# Reading a nanobody interface on a DUF465 protein

The target is a DUF465 domain-containing protein from Undibacterium, possibly just one domain of it, and the binder is a 126-residue nanobody.

Target sequence: MDRIASMLPDLIQDLENFQRVLSELAIEEFELRKIESALEARSAHPANFPDLAKKRAQVSALKEAAAHLHSRLSGRIEQRQRDLFDQMPTFH

Starting nanobody: EVQLQASGGGLVQAGGSLRLSCAASGRISLASPMAWFRQAPGKEREFVTAIRWYDGRASYTDSVKGRFTISRDNAKNTVYLEMNSLKPEDTAVYYCATGPIASGGGVIRPEEYDYWGQGTQVTVSS

In silico complex, binder last:
């Protein structure tokens, strides 16, 4: 009812935030992977990338944000399913 | 690239309230913090509060706890600072800042932030 209808804007916002986080993670993780591959192959030096620590922290934070939003979305969907089942007529 | 615009400052009597806004243009990282710093004349820039975009988790310096509230609107890329029970010692230029920071306690250090707004003046008269 009013509770269920009021939950839809929050769900839409979480979905939009999740999409934004995943899009950013894809870009940042690809860039970080290229840097780390070059370092592993010894074709570059860590001093060549003065923001490496920040980039690593950014990718880690994006993974954490993605996991958090995924958990919130799963919980909202499960709650909506429970609310709908609680409203169903009794089957005899 | 991110550009930040802080607004909402003004002159207010002690005990009064103000609401600051910081609007970001462009795509901000939801994994980066948005922070408010303030700088009184002749003083170093100091941390006030920060918020994590994706879940709204906030932290505050001790002197503003219970008086200031930070919030955000992800759809508008905007952060708000509600300032209540204002004191003359809150008088400062307030700056918003964002950007990726290194792990650890970097949220309170101004040198860790890559993007800064121009600031908005808050003056609290006694």
């Amino acid at each position: 009812m009013d509770r269920i209808a009021s939950m839809l804007p929050d769900l839409i916002q979480d979905l939009e935030n999740f999409q934004r986080v995943l899009s950013e993670l894809a870009i940042e993780e690809f860039e970080l992977r290229k840097i780390e591959s070059a370092l592993e192959a010894r074709s570059a030096h860590p001093a060549n990338f003065p923001d490496l620590a920040k980039k690593r922290a950014q990718v880690s934070a994006l993974k954490e944000a993605a996991a958090h939003l995924h958990s919130r979305l799963s919980g909202r969907i499960e709650q909506r399913q429970r609310d709908l089942f609680d409203q169903m007529p009794t089957f005899h | 690239e991110v550009q930040l615009q802080a607004s909402g400052g003004g002159l207010v009597q002690a005990g009064g309230s103000l609401r600051l806004s910081c609007a970001a243009s462009g795509r901000i990282s939801l994994a980066s913090p948005m922070a408010w710093f303030r700088q009184a004349p002749g003083k170093e820039r100091e941390f006030v509060t920060a918020i994590r975009w994706y879940d709204g988790r906030a932290s505050y310096t001790d002197s503003v706890k219970g008086r200031f509230t930070i919030s955000r609107d992800n759809a508008k890329n905007t952060v708000y600072l509600e300032m209540n029970s204002l004191k003359p010692e809150d008088t400062a230029v307030y700056y918003c800042a964002t950007g990726p920071i290194a792990s650890g306690g970097g949220v309170i250090r101004p040198e860790e932030y890559d993007y800064w707004g121009q600031g908005t003046q808050v003056t609290v008269s006694s």

Numbering runs sequentially along each chain, with no antibody scheme. All structures and changes in binding here are computed, not measured.

The starting design sits against a helical surface of the target. In CDR1, S29 hydrogen-bonds to target E24 and Q58, L30 rests against N17, R20 and V21, and A31 meets A61 and L62. In CDR2, Y54 covers target A65, H68 and L69, with binder D55 also against H68. In CDR3, P100 contacts target Q58, and D114 forms a salt bridge with target K54. Framework residues N74 and N77 add hydrogen bonds in the target's N17 and R20 region.

Substitutions are always in the binder. Each candidate is built from, and compared with, the best design so far, called the template.

## Candidate 1

S103D+G104I, within CDR3, has a roughly neutral predicted influence on binding. Neither position holds a steady target contact before or after, so the added charge and bulk apparently have nothing to act on. The starting design remains the template.

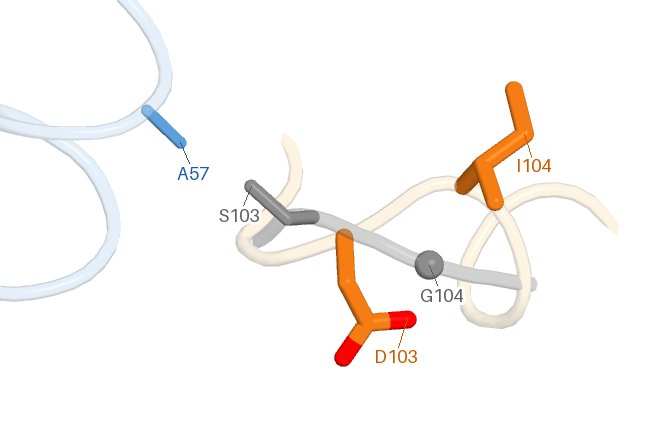
S103D+G104I near target A57, with old side chains gray, new ones orange and target residues blue. Dashes in these pictures mark polar contacts in a single prediction; a bond that most other predictions lack is treated as absent in the text.

## Candidate 2

If you make L30P+Y54L+S103R+E112I, predicted binding falls steeply. The candidate cannot be placed reliably on the target, so we can reason only from the old contacts. Proline removes both the leucine lying against target V21 and a backbone NH, while L54 lacks the broad ring that covered target A65, H68 and L69. Either loss could matter.

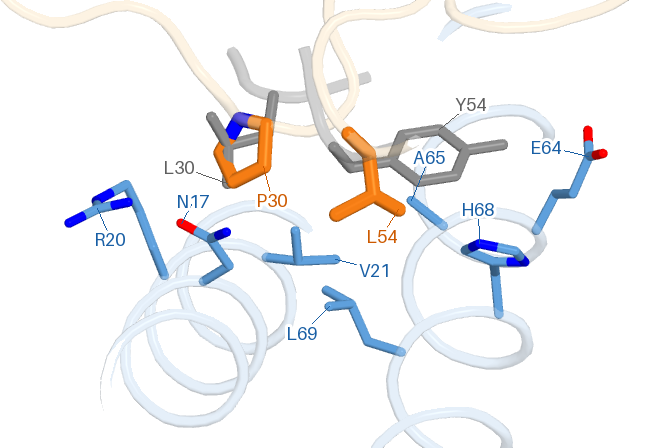
Y54L and L30P with target N17, R20, V21, A65, H68 and L69.

## Candidate 3

L30W+S32L+Y54L yields a binder predicted to grip far less firmly than the template, with no dependable binding position. Binder residues 30 and 54 stay hydrophobic, but one grows and the other shrinks, which suggests that shape matters as well as oiliness. Leucine also adds bulk where S32 only grazed target Q58.

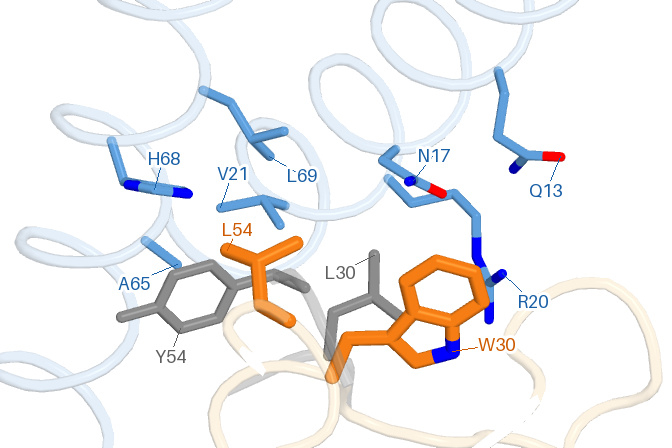
Y54L and L30W with target N17, R20, V21, A65, H68 and L69.

## Candidate 4

L30E+Y54N+E112D+D114Y, spread across the binding loops, is predicted to disfavor binding strongly. No clear arrangement emerges. Polar groups replace the side chains that covered target V21 and L69, and tyrosine cannot supply the charge with which D114 paired with target K54. These possible costs cannot be separated.

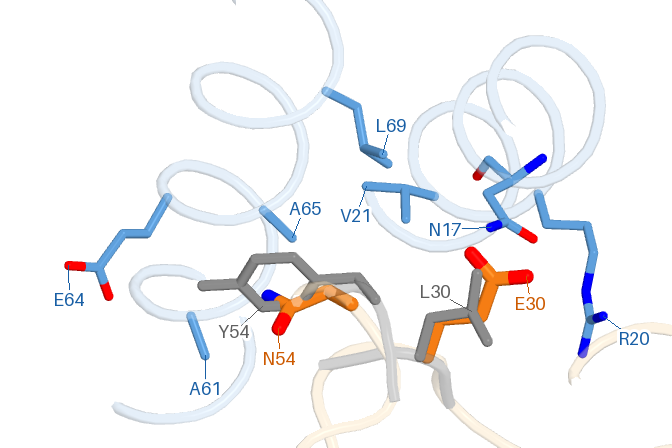
L30E and Y54N, laid onto the earlier pose, with target N17, R20, V21, A65 and L69.

## Candidate 5

Make S29M+L30T+A31Y in CDR1, and computed binding goes far down, leaving the docking uncertain. Methionine lacks the hydroxyl that S29 can offer target E24 and Q58, and threonine has less reach than leucine. Tyrosine may also be too large for the place A31 occupied against target A61 and L62.

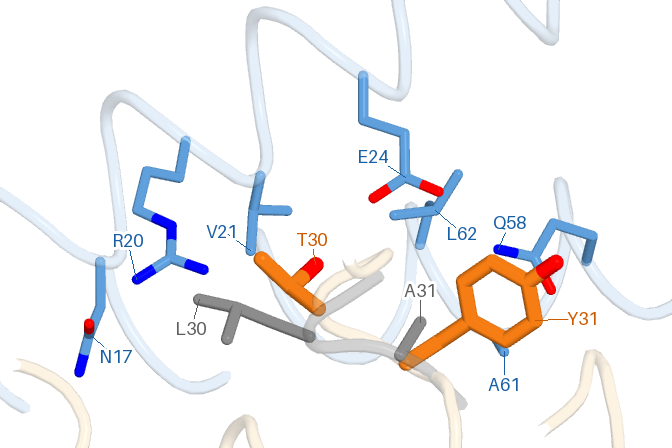
A31Y and L30T, laid onto the earlier pose, with target R20, V21, A61 and L62.

## Candidate 6

S32Y+A102I gives a much weaker predicted grip and no trustworthy placement. Binder S32 only brushed target Q58, and A102 had no steady contact, so lost contacts do not explain the result. Both side chains grow, and they may crowd the interface or reshape their loops.

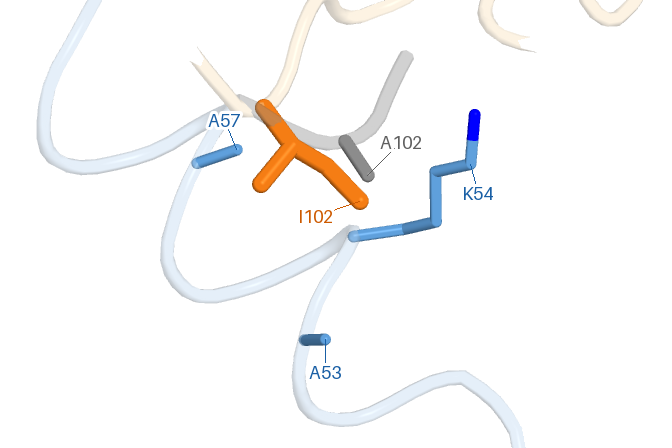
A102I with target A53, K54 and A57.

## Candidate 7

I28Y+L30P, within CDR1, heavily disfavors binding in the prediction, and the complex is left unresolved. Binder I28 lay at the fringe of target R20 and E24, whereas L30 sat directly against N17, R20 and V21. Losing the leucine is the likelier cause, although the new tyrosine may contribute.

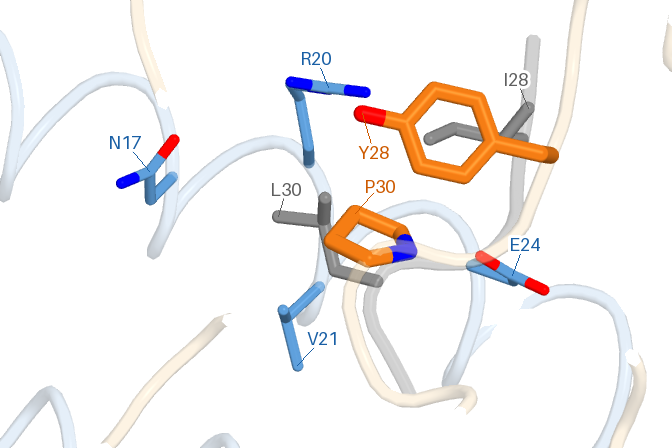
L30P and I28Y with target N17, R20, V21 and E24.

## Candidate 8

With S29D+Y54D+D114W, expected binding drops sharply and no reliable pose is found. Aspartate at binder position 29 could repel target E24, formerly a hydrogen-bond partner. Aspartate at 54 is a poor cover for the nonpolar target residues A65 and L69, and tryptophan gives up the salt bridge to target K54.

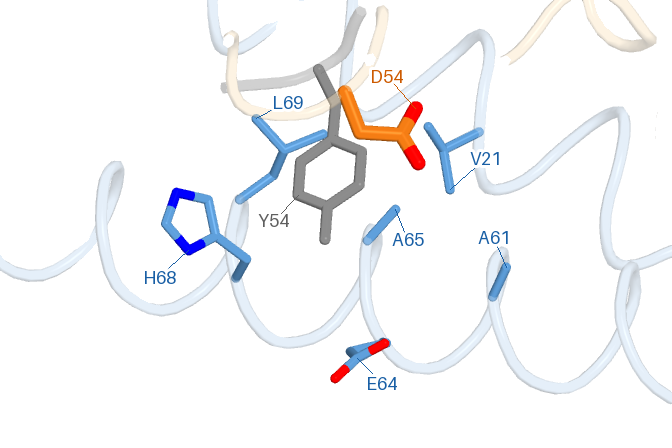
Y54D, laid onto the earlier pose, with target A65, H68 and L69.

## Candidate 9

I28Q+A31L+S103F+E112G yields a binder modelled to hold far less firmly, without a settled position on the target. Of the residues replaced, only A31 had substantial contacts, with target A61 and L62. As with tyrosine, leucine there may overfill a tight space, though neither is tested alone.

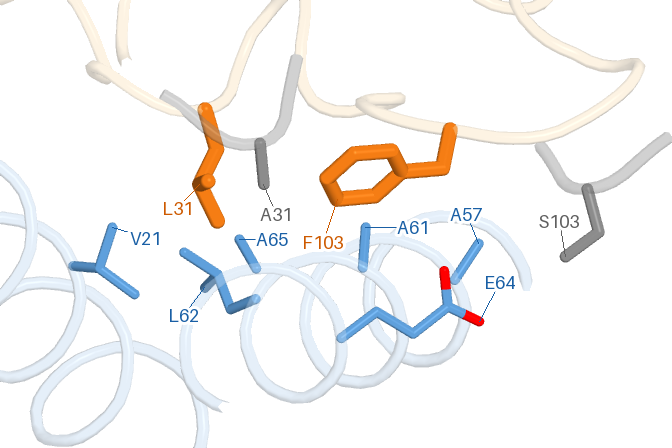
A31L and S103F with target A57, A61, L62, E64 and A65.

## Candidate 10

S29H+P100K+I101T+S103I, within the binding region, is predicted to disfavor binding. The pose shifts. Binder H29 keeps a hydrogen bond to target E24 but loses the one to Q58, T101 bonds to both, and I103 skims A61. K100 loses proline's contact with target Q58.

Elsewhere, binder R52 gains a salt bridge to target E64, but L30 leaves R20 and V21, A31 leaves A61, and binder R27 approaches the like-charged target R20. The new polar bonds apparently fail to repay the lost packing. The template is still the starting design.

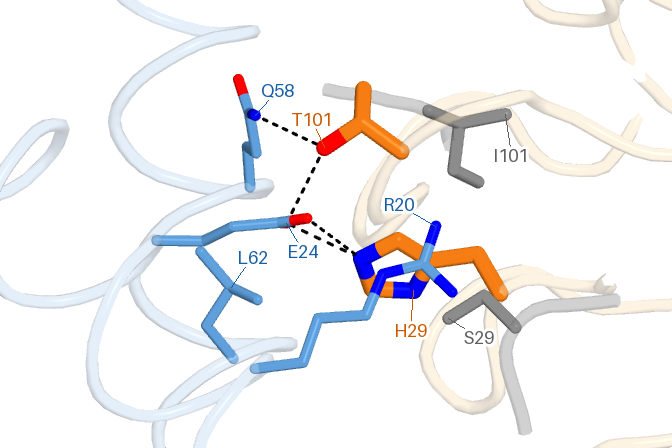
S29H and I101T with target R20, E24, Q58 and L62, the old binder laid onto the new pose.

## Candidate 11

If you make P100F+S103D, predicted binding goes up. Where proline reached only target Q58, F100 spreads across K54, A57, Q58 and A61, and its backbone hydrogen-bonds to K54. A flat ring suits this surface of alanine methyl groups and the carbon stems of longer side chains.

Binder D103 makes no steady contact and was part of the neutral first candidate, so phenylalanine is the probable source of the gain. Both substitutions enter the template.

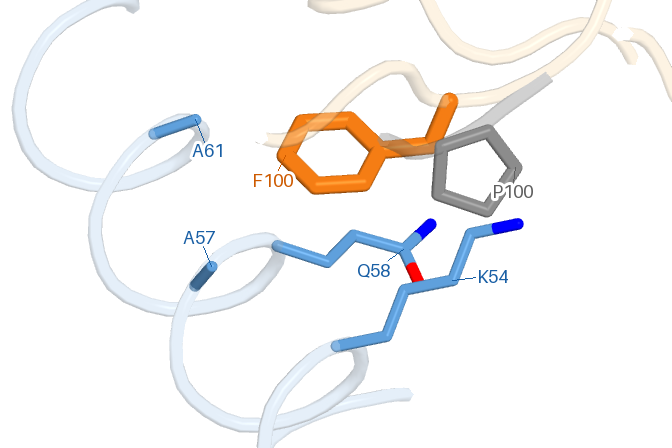
P100F with target K54, A57, Q58 and A61.

## Candidate 12

L30G+R57S+F100I leaves a far looser predicted grip than the new template's. Binder G30 forms a backbone hydrogen bond to target E24 but has no side chain to cover N17, R20 and V21. I100 keeps the backbone bond to target K54, yet covers only A57 and Q58. Binder position 57 has no steady contact either way.

CDR2 gains some contacts, while framework N74 and N77 lose their bonds to target R20. Reduced nonpolar coverage plausibly contributes to the decline.

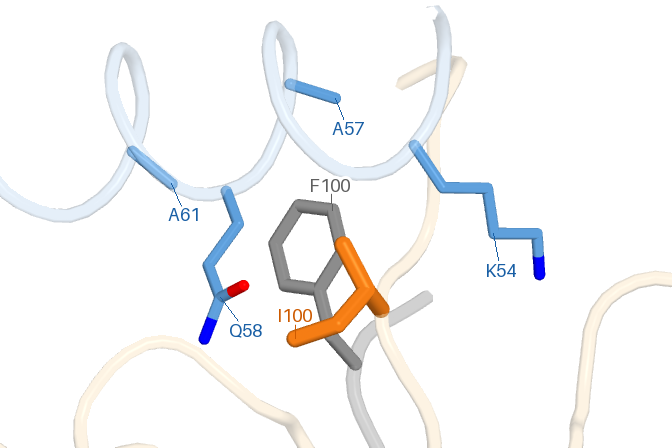
F100I with target K54, A57, Q58 and A61.

## Candidate 13

A31G+I108P is computed to disfavor binding severely, and the binder's placement becomes unclear. Glycine removes the methyl group that met target A61 and L62. Binder I108 had no steady contact, but proline restricts the backbone and could distort CDR3. This pair cannot tell us which substitution is responsible.

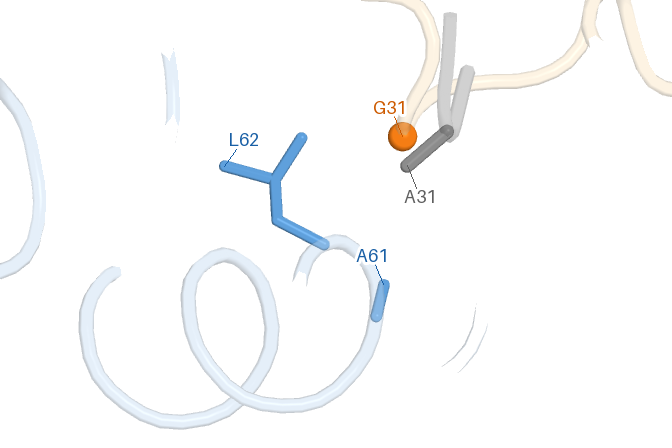
A31G with target A61 and L62.

## Candidate 14

Introduce P33A+R57S, and predicted binding goes down by a large margin. Neither position contacts the target steadily before or after, yet the pose shifts: binder D55 leaves target H68, and N74 leaves N17. The effect seems indirect. R57S also appeared in candidate 12, which makes it a suspect without isolating it.

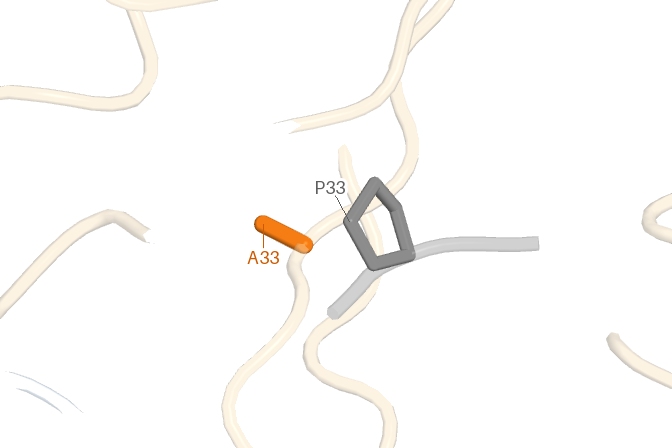
P33A, with no target residue close enough to be drawn.

## Candidate 15

F100L+I101V+G105S+D114A produces a binder expected to grip much less firmly. L100 holds none of the ring's contacts along target K54 to A61, and A114 loses the salt bridge to K54, while S105 makes no steady contact. Binder V101 picks up target Q58, and Y54 and D55 gain contacts with L69 and H68 respectively. These gains seem too small to offset letting go of target K54.

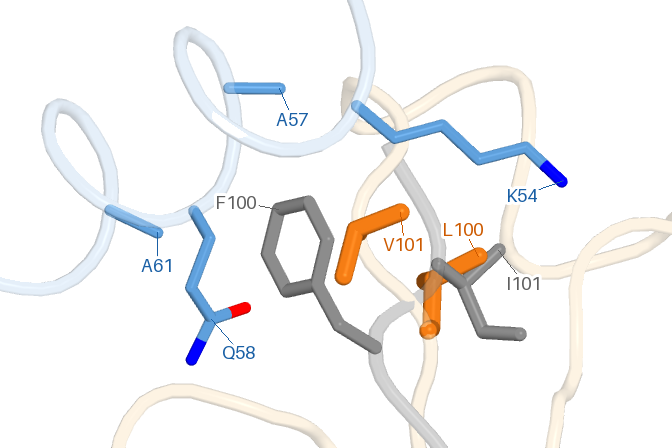
F100L and I101V with target K54, A57, Q58 and A61.

## Candidate 16

S29A+D114F, within the binding region, strongly disfavors predicted binding, with no credible pose. Alanine removes the hydroxyl available to target E24, and phenylalanine removes the charge paired with target K54. Added hydrophobicity appears to be a poor trade where the target offers charged partners.

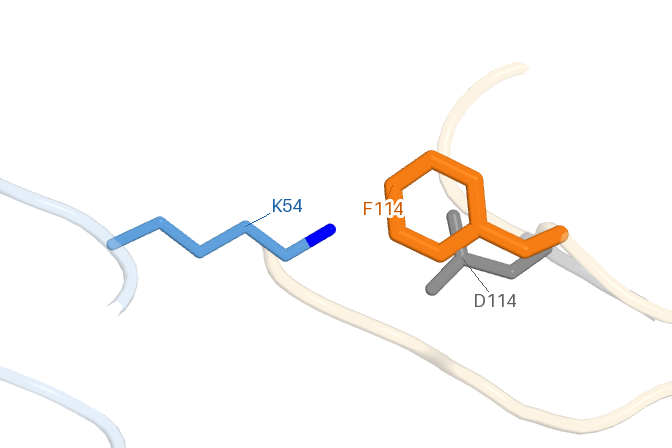
D114F, laid onto the earlier pose, with target K54.

## Candidate 17

If you make A31G+P33A+E112K, computed binding rises. G31 now only grazes target A61 and L62, A33 makes no steady contact, and K112 loses glutamate's faint contact with target K54. The pose shifts, bringing binder S29 against target Q58 and Y54 against L69. In exchange, L30 leaves target N17, Y54 and D55 lose their packing against H68, and binder R52 approaches the like-charged target R72.

The contacts do not clearly explain the gain. A31G and P33A each appeared in a much poorer candidate, so their effects may depend on the accompanying substitutions. All three enter the template.

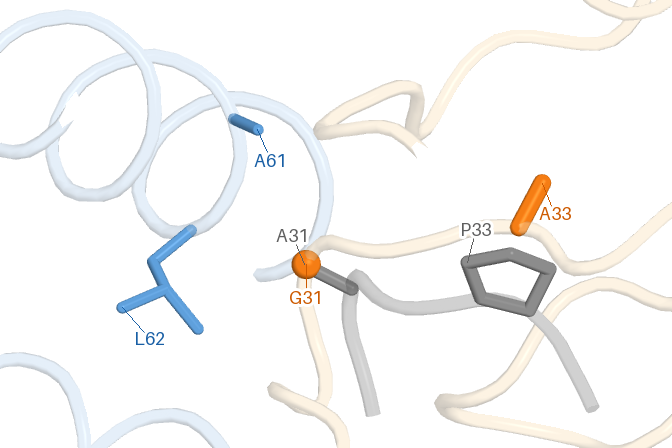
A31G and P33A with target A61 and L62.

## Candidate 18

A58T+P110E yields a binder predicted to grip about as firmly as the template. These CDR2 and CDR3 positions make no steady target contact in either form. Binder S29 gains a hydrogen bond to target Q58, with no evident net benefit, and the template is unchanged.

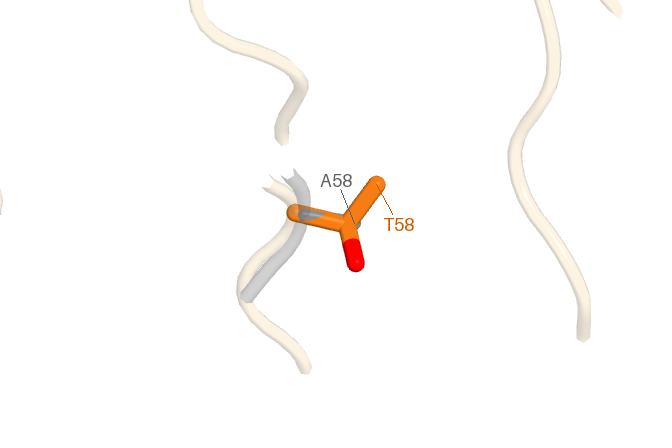
A58T, with no target residue near enough to be shown.

## Candidate 19

R52L+A58T+G104I+G105S, within CDR2 and CDR3, is predicted to favor binding. None of the new side chains contacts the target steadily, but leucine removes the positive charge that binder R52 held near target R72. Binder R57 now lies against target H68 and hydrogen-bonds to it, no longer close to the like-charged R76, and S29 bonds to target Q58.

Relief of repulsion is a reasonable inference, since A58T and G104I each appeared in a neutral candidate, though R52L is never tested alone. All four substitutions are kept.

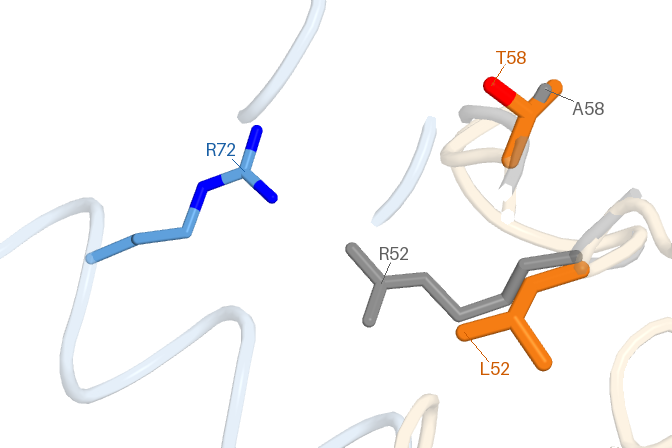
R52L and A58T with target R72.

## What the target wants

Candidate 19 is the best design overall, with a confidently modelled interface and far better predicted binding than the start. It carries A31G+P33A+R52L+A58T+P100F+S103D+G104I+G105S+E112K.

Final nanobody: EVQLQASGGGLVQAGGSLRLSCAASGRISLGSAMAWFRQAPGKEREFVTAILWYDGRTSYTDSVKGRFTISRDNAKNTVYLEMNSLKPEDTAVYYCATGFIADISGVIRPEKYDYWGQGTQVTVSS

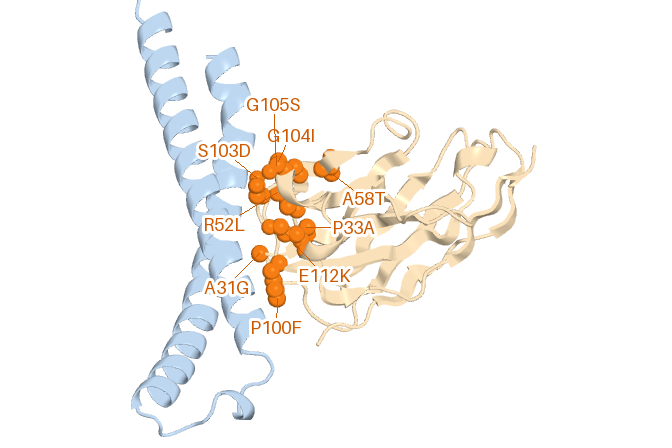
The final complex, with the target pale blue, the binder pale orange and side chains that differ from the start as orange spheres.

The predictions favor well-shaped nonpolar side chains against the target's helices: leucine at binder position 30 over target R20 and V21, tyrosine at 54 over V21, A65, H68 and L69, and phenylalanine at 100 over K54, A57 and Q58. Binder A102 extends this cover to target A61, E64 and A65.

Around these, they favor matched polar partners. Binder S29 bonds to target E24 and Q58, R27 pairs with E24, D55 pairs with R72, and R57 bonds to H68. Binder D114 and Y115 both meet target K54, although D114 finally does so by packing rather than a salt bridge.

The predictions argue against replacing binder S29, L30, Y54, R57, F100 or D114, and against bulk at 31 or 32, with the caution that these substitutions always came in groups. Extra positive charge near target R72 also looks unfavorable. Some like-charge pairs are nonetheless tolerated in the final model: binder R57 with target R72, binder D103 with target E64, and binder E1 with target D51.